The target was the SH3 domain-binding glutamic acid-rich-like protein from Chrysomelidae.

Target sequence: MVIEVYISLICGNTEIKSRQQRILSILDSKSIKYKIVDISGENNEESKRFMHENATEKGGTMSDPDPKFPLPPQFFNDGSYCGDYNSFDEANELGELKKFLRIEDKAFVEMETGMANKEIEVE

Starting binder sequence: GYEEELEMVVNVVKALLRQNGKEISFDDVKAFAERFIEDNGLVKVMADDGADEEIYKIYMRAVKELLQ

This is the structural model for those sequences.
């Protein structure tokens, strides 16, 4: 089980940059394992297309409240869509972030014994 | 500003290193990034609002150096 965080490392929008910084800081502070998927790099067209096709929440900003394409950051769990920044932020405020990322079973097992690591091997 | 961009650099570099099997603390990555930025004359890049591609190069160069 791998949490994938889609972000744009080349980004001129300060609100999006701030969102990306905040979510990474939060994930690290809660010891949530994740990988970054950059959609802006030269060889990242496939990742950008995947995010655009599979993220159903747009993540509108103050300057662009109804964007044409989903805006980063976007969250997936093993390729299954979890939500956008607004959903992440709401879940974090409610103390339900692990439920939002669908890691409740892993967190529960990891907290108890670490047996989940043996049954769900992720590289 | 500079400090906000530095924190982003640290978080991104740390995450990319972890994805390549290397775990380095936030403070150690930050210390490296600060020295790297200063030694390479990139302080103005970190403060420049329009330098997004240059900041991307900072991410990639820092990851490359810290992996070896």
């Amino acid at each position: 089980m791998v949490i994938e965080v889609y972000i744009s490392l080349i980004c001129g929008n300060t609100e999006i940059k701030s969102r990306q910084q905040r979510i990474l800081s939060i994930l690290d502070s809660k010891s949530i394992k994740y990988k970054i998927v950059d959609i802006s790099g030269e060889n990242n067209e496939e990742s950008k297309r995947f995010m655009h096709e599979n993220a159903t929440e747009k993540g509108g900003t103050m300057s662009d409240p109804d964007p044409k394409f989903p805006l980063p950051p976007q969250f997936f769990n093993d390729g299954s869509y979890c939500g956008d920044y607004n959903s992440f932020d709401e879940a974090n405020e409610l103390g339900e972030l692990k439920k939002f990322l669908r890691i409740e079973d892993k967190a529960f097992v990891e907290m108890e014994t670490g047996m989940a690591n043996k049954e769900i091997e992720v590289e | 500003g500079y400090e906000e961009e530095l924190e982003m650099v640290v978080n991104v570099v740390k995450a990319l290193l972890r994805q390549n099997g290397k775990e380095i603390s936030f403070d150690d990555v930050k210390a490296f990034a600060e020295r790297f930025i200063e030694d390479n004359g990139l302080v103005k890049v970190m403060a420049d609002d329009g330098a997004d591609e240059e900041i991307y190069k900072i991410y990639m160069r820092a990851v490359k150096e810290l992996l070896q």

All structures and binding effects described here were computed rather than measured, and they may be mistaken.

The first mutant combined D52Y and E53Y in helix 4 of the binder and was predicted to bind far more weakly than the starting design. Binder D52 had formed a salt bridge with target K17, hydrogen-bonded to the backbone of target G12 and rested against target I10 and C11, while binder E53 also touched I10. With tyrosine at both positions, the binder could not be placed reliably. Loss of the short, charged aspartate was a plausible cause, although the two substitutions were not separated. The starting sequence remained the working design.

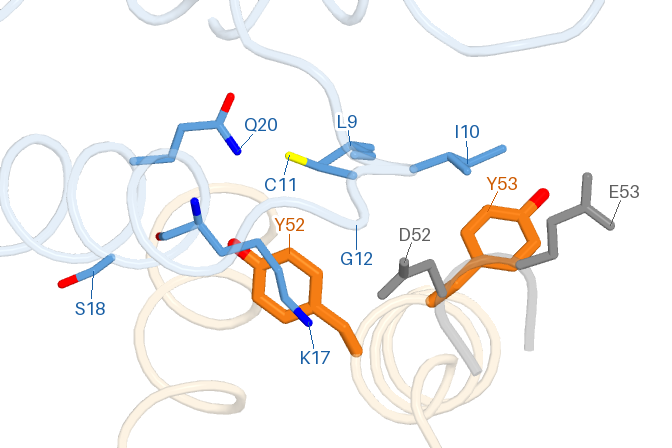
D52Y and E53Y laid onto the earlier design's pose, with old side chains in gray, new ones in orange and target residues, including I10, C11, G12 and K17, in blue. Dashes in these pictures mark polar contacts in a single prediction; a bond that most other predictions lack is treated as absent in the text.

E4S together with D52V scored far below the working design. Binder E4, in helix 1, had only grazed target Q21, so the valine was the likelier reason that no dependable complex emerged. Its nonpolar side chain could not reproduce the aspartate's pairing with target K17, but neither substitution was tested alone.

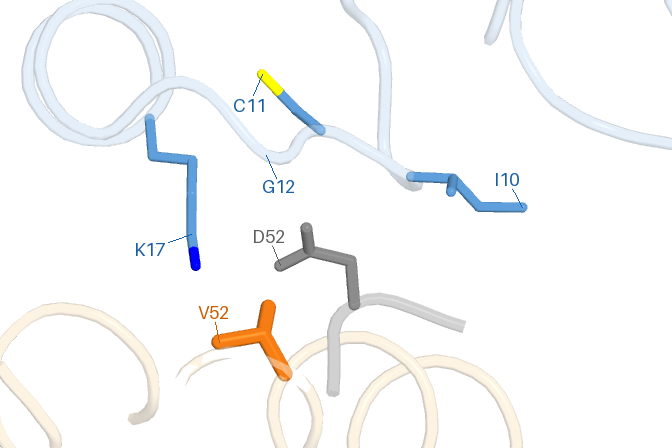
D52V laid onto the earlier design's pose, beside target I10, C11, G12 and K17.

A mutant carrying E7R and A33V was predicted to be neutral and was not kept. In helix 1, binder E7 had hydrogen-bonded to target Q21, whereas the arginine found no lasting partner, and binder N11 also lost its contact with target L24. Binder position 33, in helix 2, did not engage the target as either alanine or valine. The hydrogen bond from E7 thus appeared dispensable in this setting.

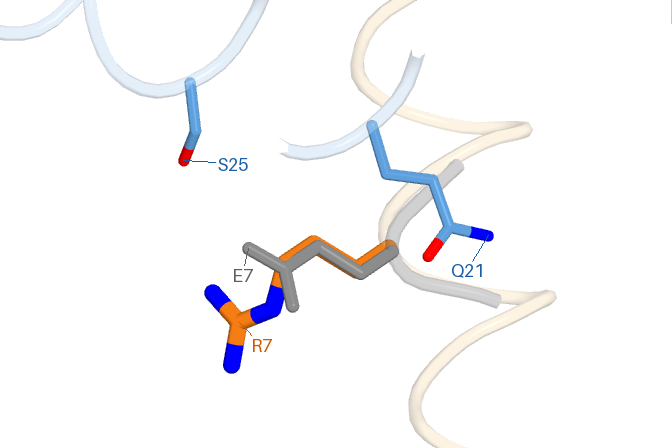
E7R with target Q21 and S25.

The combination of A15I and D52P was predicted to be strongly deleterious. The small binder A15, in helix 1, had fitted against target Y34 and I36, where isoleucine may have been too bulky. Proline removed the charge at binder position 52 and could also have disturbed helix 4. The mutant's binding mode was uncertain, and either substitution might have been responsible.

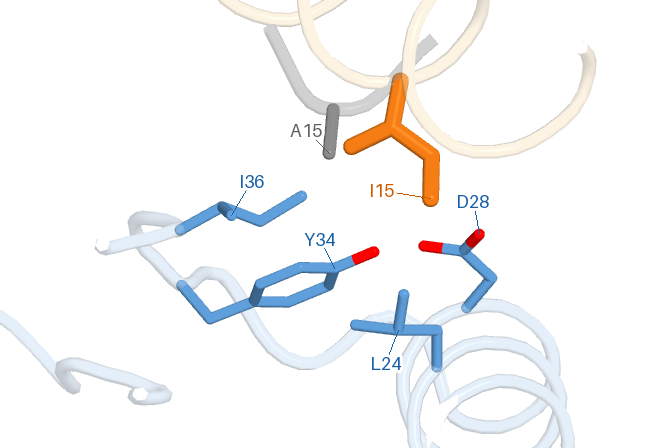
A15I with target L24, D28, Y34 and I36.

K14H, in helix 1, left the modelled interaction about as strong as before. The binder's lysine had made only glancing contact with target D28, and the histidine made no consistent contact with the target. Nearby, binder N11 gained a hydrogen bond to target S25. Little seemed to depend on the lysine at this stage, and the working design was unchanged.

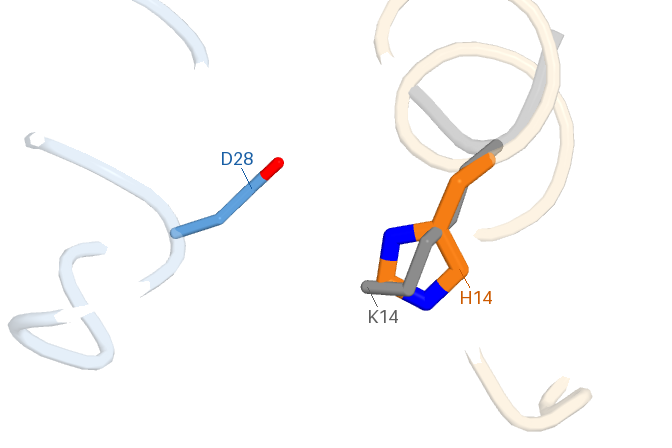
K14H beside target D28.

With Q19I, the modelled interaction became much weaker. Binder Q19, in helix 1, had lain against K35 and I36 on a strand of the target and hydrogen-bonded to the backbone of I36. The isoleucine mutant had no trustworthy position on the target. A hydrocarbon side chain cannot satisfy a polar backbone group, which suggested that this hydrogen bond helped to anchor the helix.

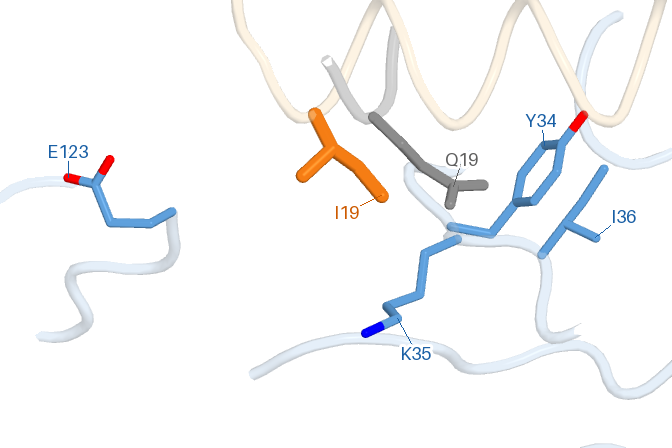
Q19I superimposed on the earlier design's pose, next to target Y34, K35 and I36.

The R18K mutant was predicted to bind more weakly than the working design. Binder R18, in helix 1, had formed a salt bridge with target D28, but the lysine held no stable contact despite having the same charge. The longer reach of arginine, or its broad guanidinium group with several hydrogen-bond donors, probably mattered here.

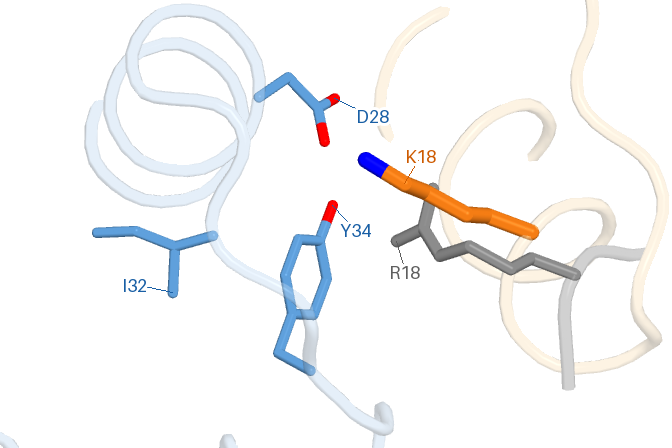
R18K with target D28, I32 and Y34.

Pairing Q19H with Y56M gave a mutant that was far inferior by the score. It replaced both the binder glutamine that bonded to the backbone of target I36 and the helix 4 tyrosine that covered target L9 and I10. Histidine may have lacked the geometry for that bond, and methionine offered no flat ring to the two aliphatic side chains. The complex was too uncertain to show new contacts, and the two effects could not be told apart.

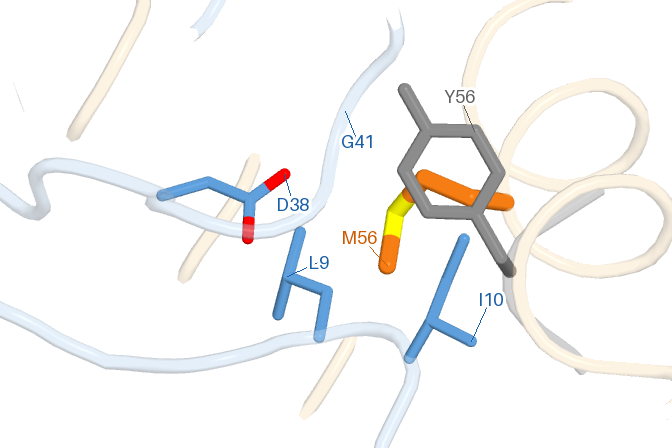
Y56M laid onto the earlier design's pose, near target L9, I10, D38 and G41.

Y59Q, in helix 4, was predicted to be beneficial and was carried into the working design. Binder Y59 had rested on target L9, which the glutamine only brushed, and binder D52 lost its hydrogen bond to the backbone of target G12. These contacts did not explain the gain, though they indicated that a ring was not needed at position 59.

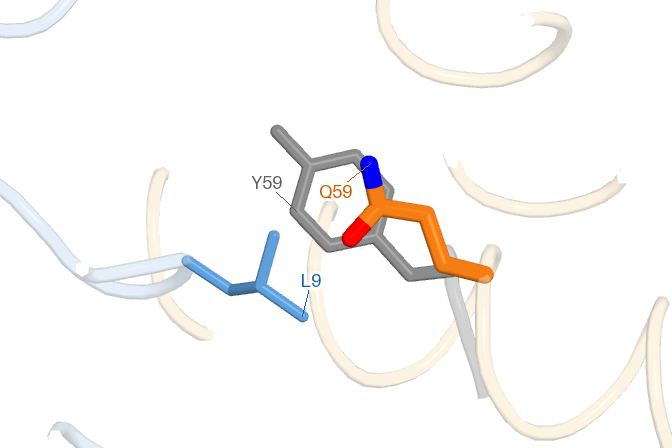
Y59Q beside target L9.

Adding E5N and L17A, both in helix 1, produced a mutant that scored above the Y59Q design and replaced it as the working design. Binder E5 had formed a salt bridge with target K17, and the asparagine made no persistent contact in its place. Binder position 17 did not engage the target before or after. The contacts offered no reason for the improvement, and neither substitution could be credited alone. Target K17 kept its pairing with binder D52.

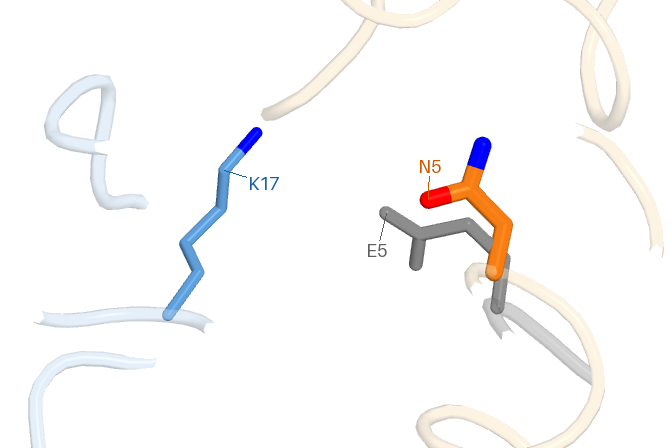
E5N beside target K17.

D52E was predicted to bind far more weakly than the working design. The binder's aspartate had been touching target C11 and pairing with target K17, and with glutamate no reliable arrangement of the two proteins was found. Because the charge was preserved and only a methylene group added, the position seemed to depend on exact placement of the carboxylate.

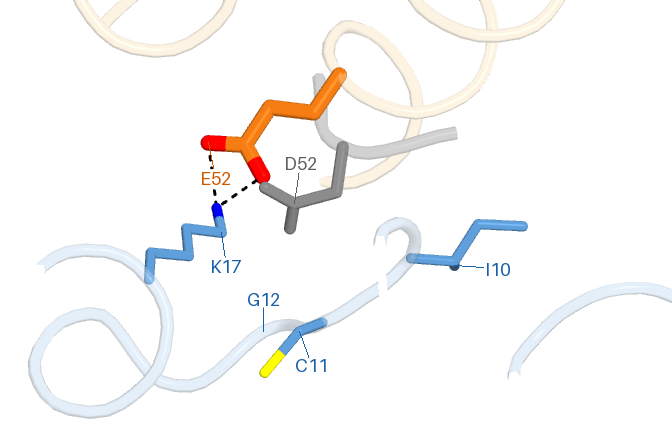
D52E with target I10, C11, G12 and K17.

Y56L made the modelled interaction much weaker. The ring of binder Y56 had lain across L9 and I10 in a loop of the target, and the leucine mutant could not be positioned with any certainty. Leucine is hydrophobic but smaller and branched, so this patch probably favored the broad face of tyrosine. That reading also fitted the earlier mutant containing Y56M.

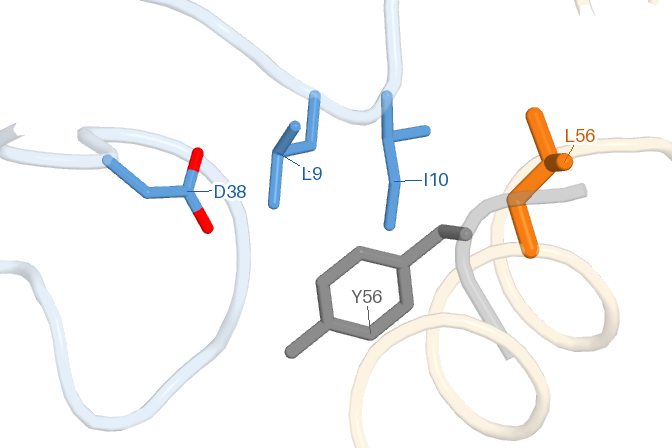
Y56L with target L9, I10 and D38.

The Q19E mutant scored level with the working design and was not adopted. Like the glutamine, binder E19 leaned on target K35 and hydrogen-bonded to the backbone of target I36. New contacts from binder K14 to target D28 and from binder R18 to target K33 brought no net gain. Set beside the isoleucine and histidine mutants, this suggested that position 19 needed a hydrogen-bond acceptor of the same shape as glutamine, whether charged or neutral.

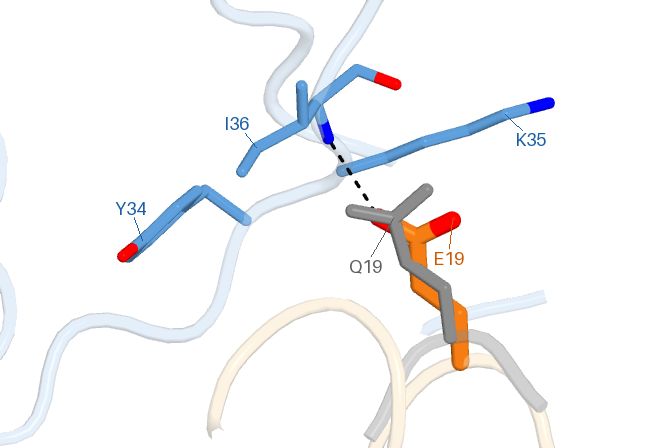
Q19E with target Y34, K35 and I36.

V12F and Q59V together were predicted to be highly deleterious. Binder V12, in helix 1, had touched target L9, and the phenylalanine reached both L9 and L24, while binder V59 gave up the glutamine's marginal contact with L9. Elsewhere, binder E7 lost its hydrogen bond to target Q21, and binder N11 lost both its contact with target L24 and its hydrogen bond to target S25. The large ring may have wedged helix 1 away from the target's helix, although a contribution from Q59V could not be excluded.

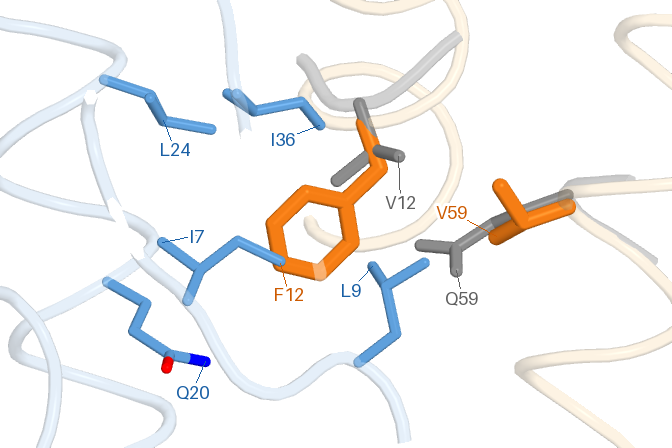
V12F and Q59V with target I7, L9, Q20, L24 and I36.

D52W was inferior to the working design by the score. The binder's tryptophan kept the contact with target C11 and extended it to G12, but the salt bridge with target K17 was gone. The decline was smaller than for the other mutants altered at this position, perhaps because the indole's contact with the loop partly made up for the missing ion pair.

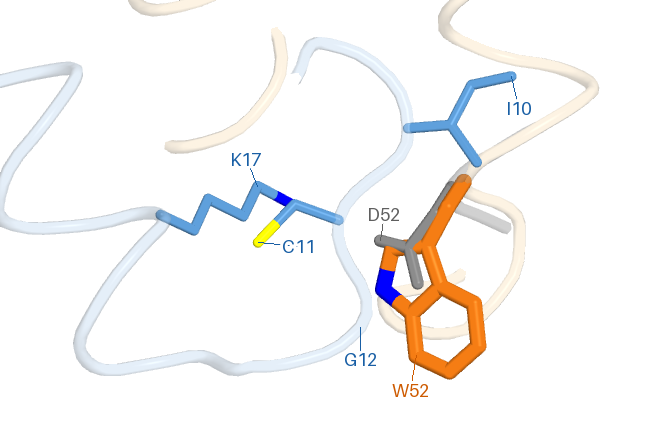
D52W with target I10, C11, G12 and K17.

With N11L, in helix 1, the binder was predicted to bind far more tightly, and the substitution was kept. Binder N11 had touched target L24 and hydrogen-bonded to target S25. The leucine gave up that bond and settled against L24, S25 and D28 along the target's helix. In addition, binder E4 gained a backbone hydrogen bond with target Q21, and binder K14 came to rest on target D28. Nonpolar contact around L24 was apparently worth more than the polar bond it replaced, and leucine's greater preference for helices may also have helped.

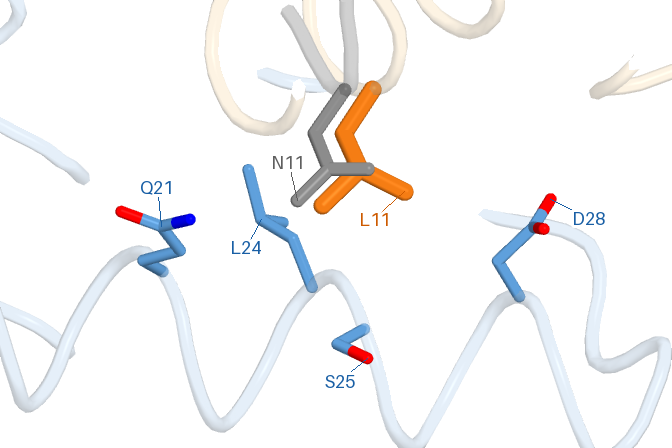
N11L with target Q21, L24, S25 and D28.

The best design overall therefore carried E5N, N11L, L17A and Y59Q. It scored far above the starting design, and its interface was predicted with confidence.

Final binder sequence: GYEENLEMVVLVVKALARQNGKEISFDDVKAFAERFIEDNGLVKVMADDGADEEIYKIQMRAVKELLQ

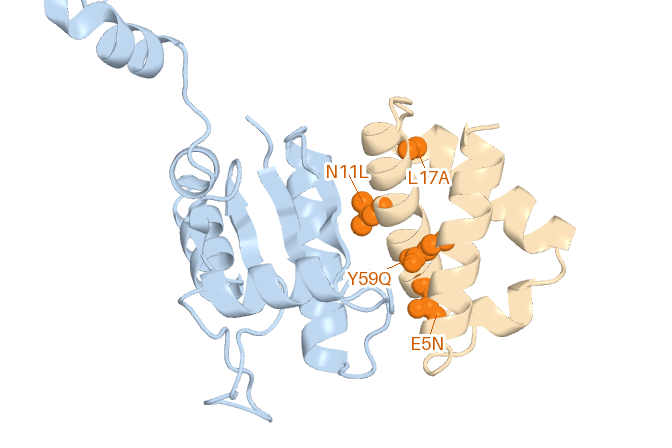
The whole final complex, with the target in pale blue, the binder in pale orange and the side chains that differ from the start as orange spheres.

Taken together, the predictions favored a binder that held this target mainly through helices 1 and 4. On helix 1, they favored leucine at position 11 against target L24, S25 and D28, and glutamine or glutamate at position 19 to bond with the backbone of target I36. Arginine was preferred to lysine at binder position 18, where it paired with target D28 at the start and engaged target K33 and Y34 in the final design. Small side chains at binder positions 12 and 15 suited the surface formed by target L9, Y34 and I36, although larger ones were tried only in double mutants. On helix 4, the preferred residues were aspartate at position 52, paired with target K17, and tyrosine at position 56, over target L9 and I10.

Neither the salt bridge from binder position 5 nor the ring at binder position 59 was needed. The changes that the predictions disfavored were every tested replacement of binder D52, even by glutamate, loss of the ring at position 56, a nonpolar side chain at position 19, lysine at position 18 and, less certainly, added bulk at positions 12 and 15.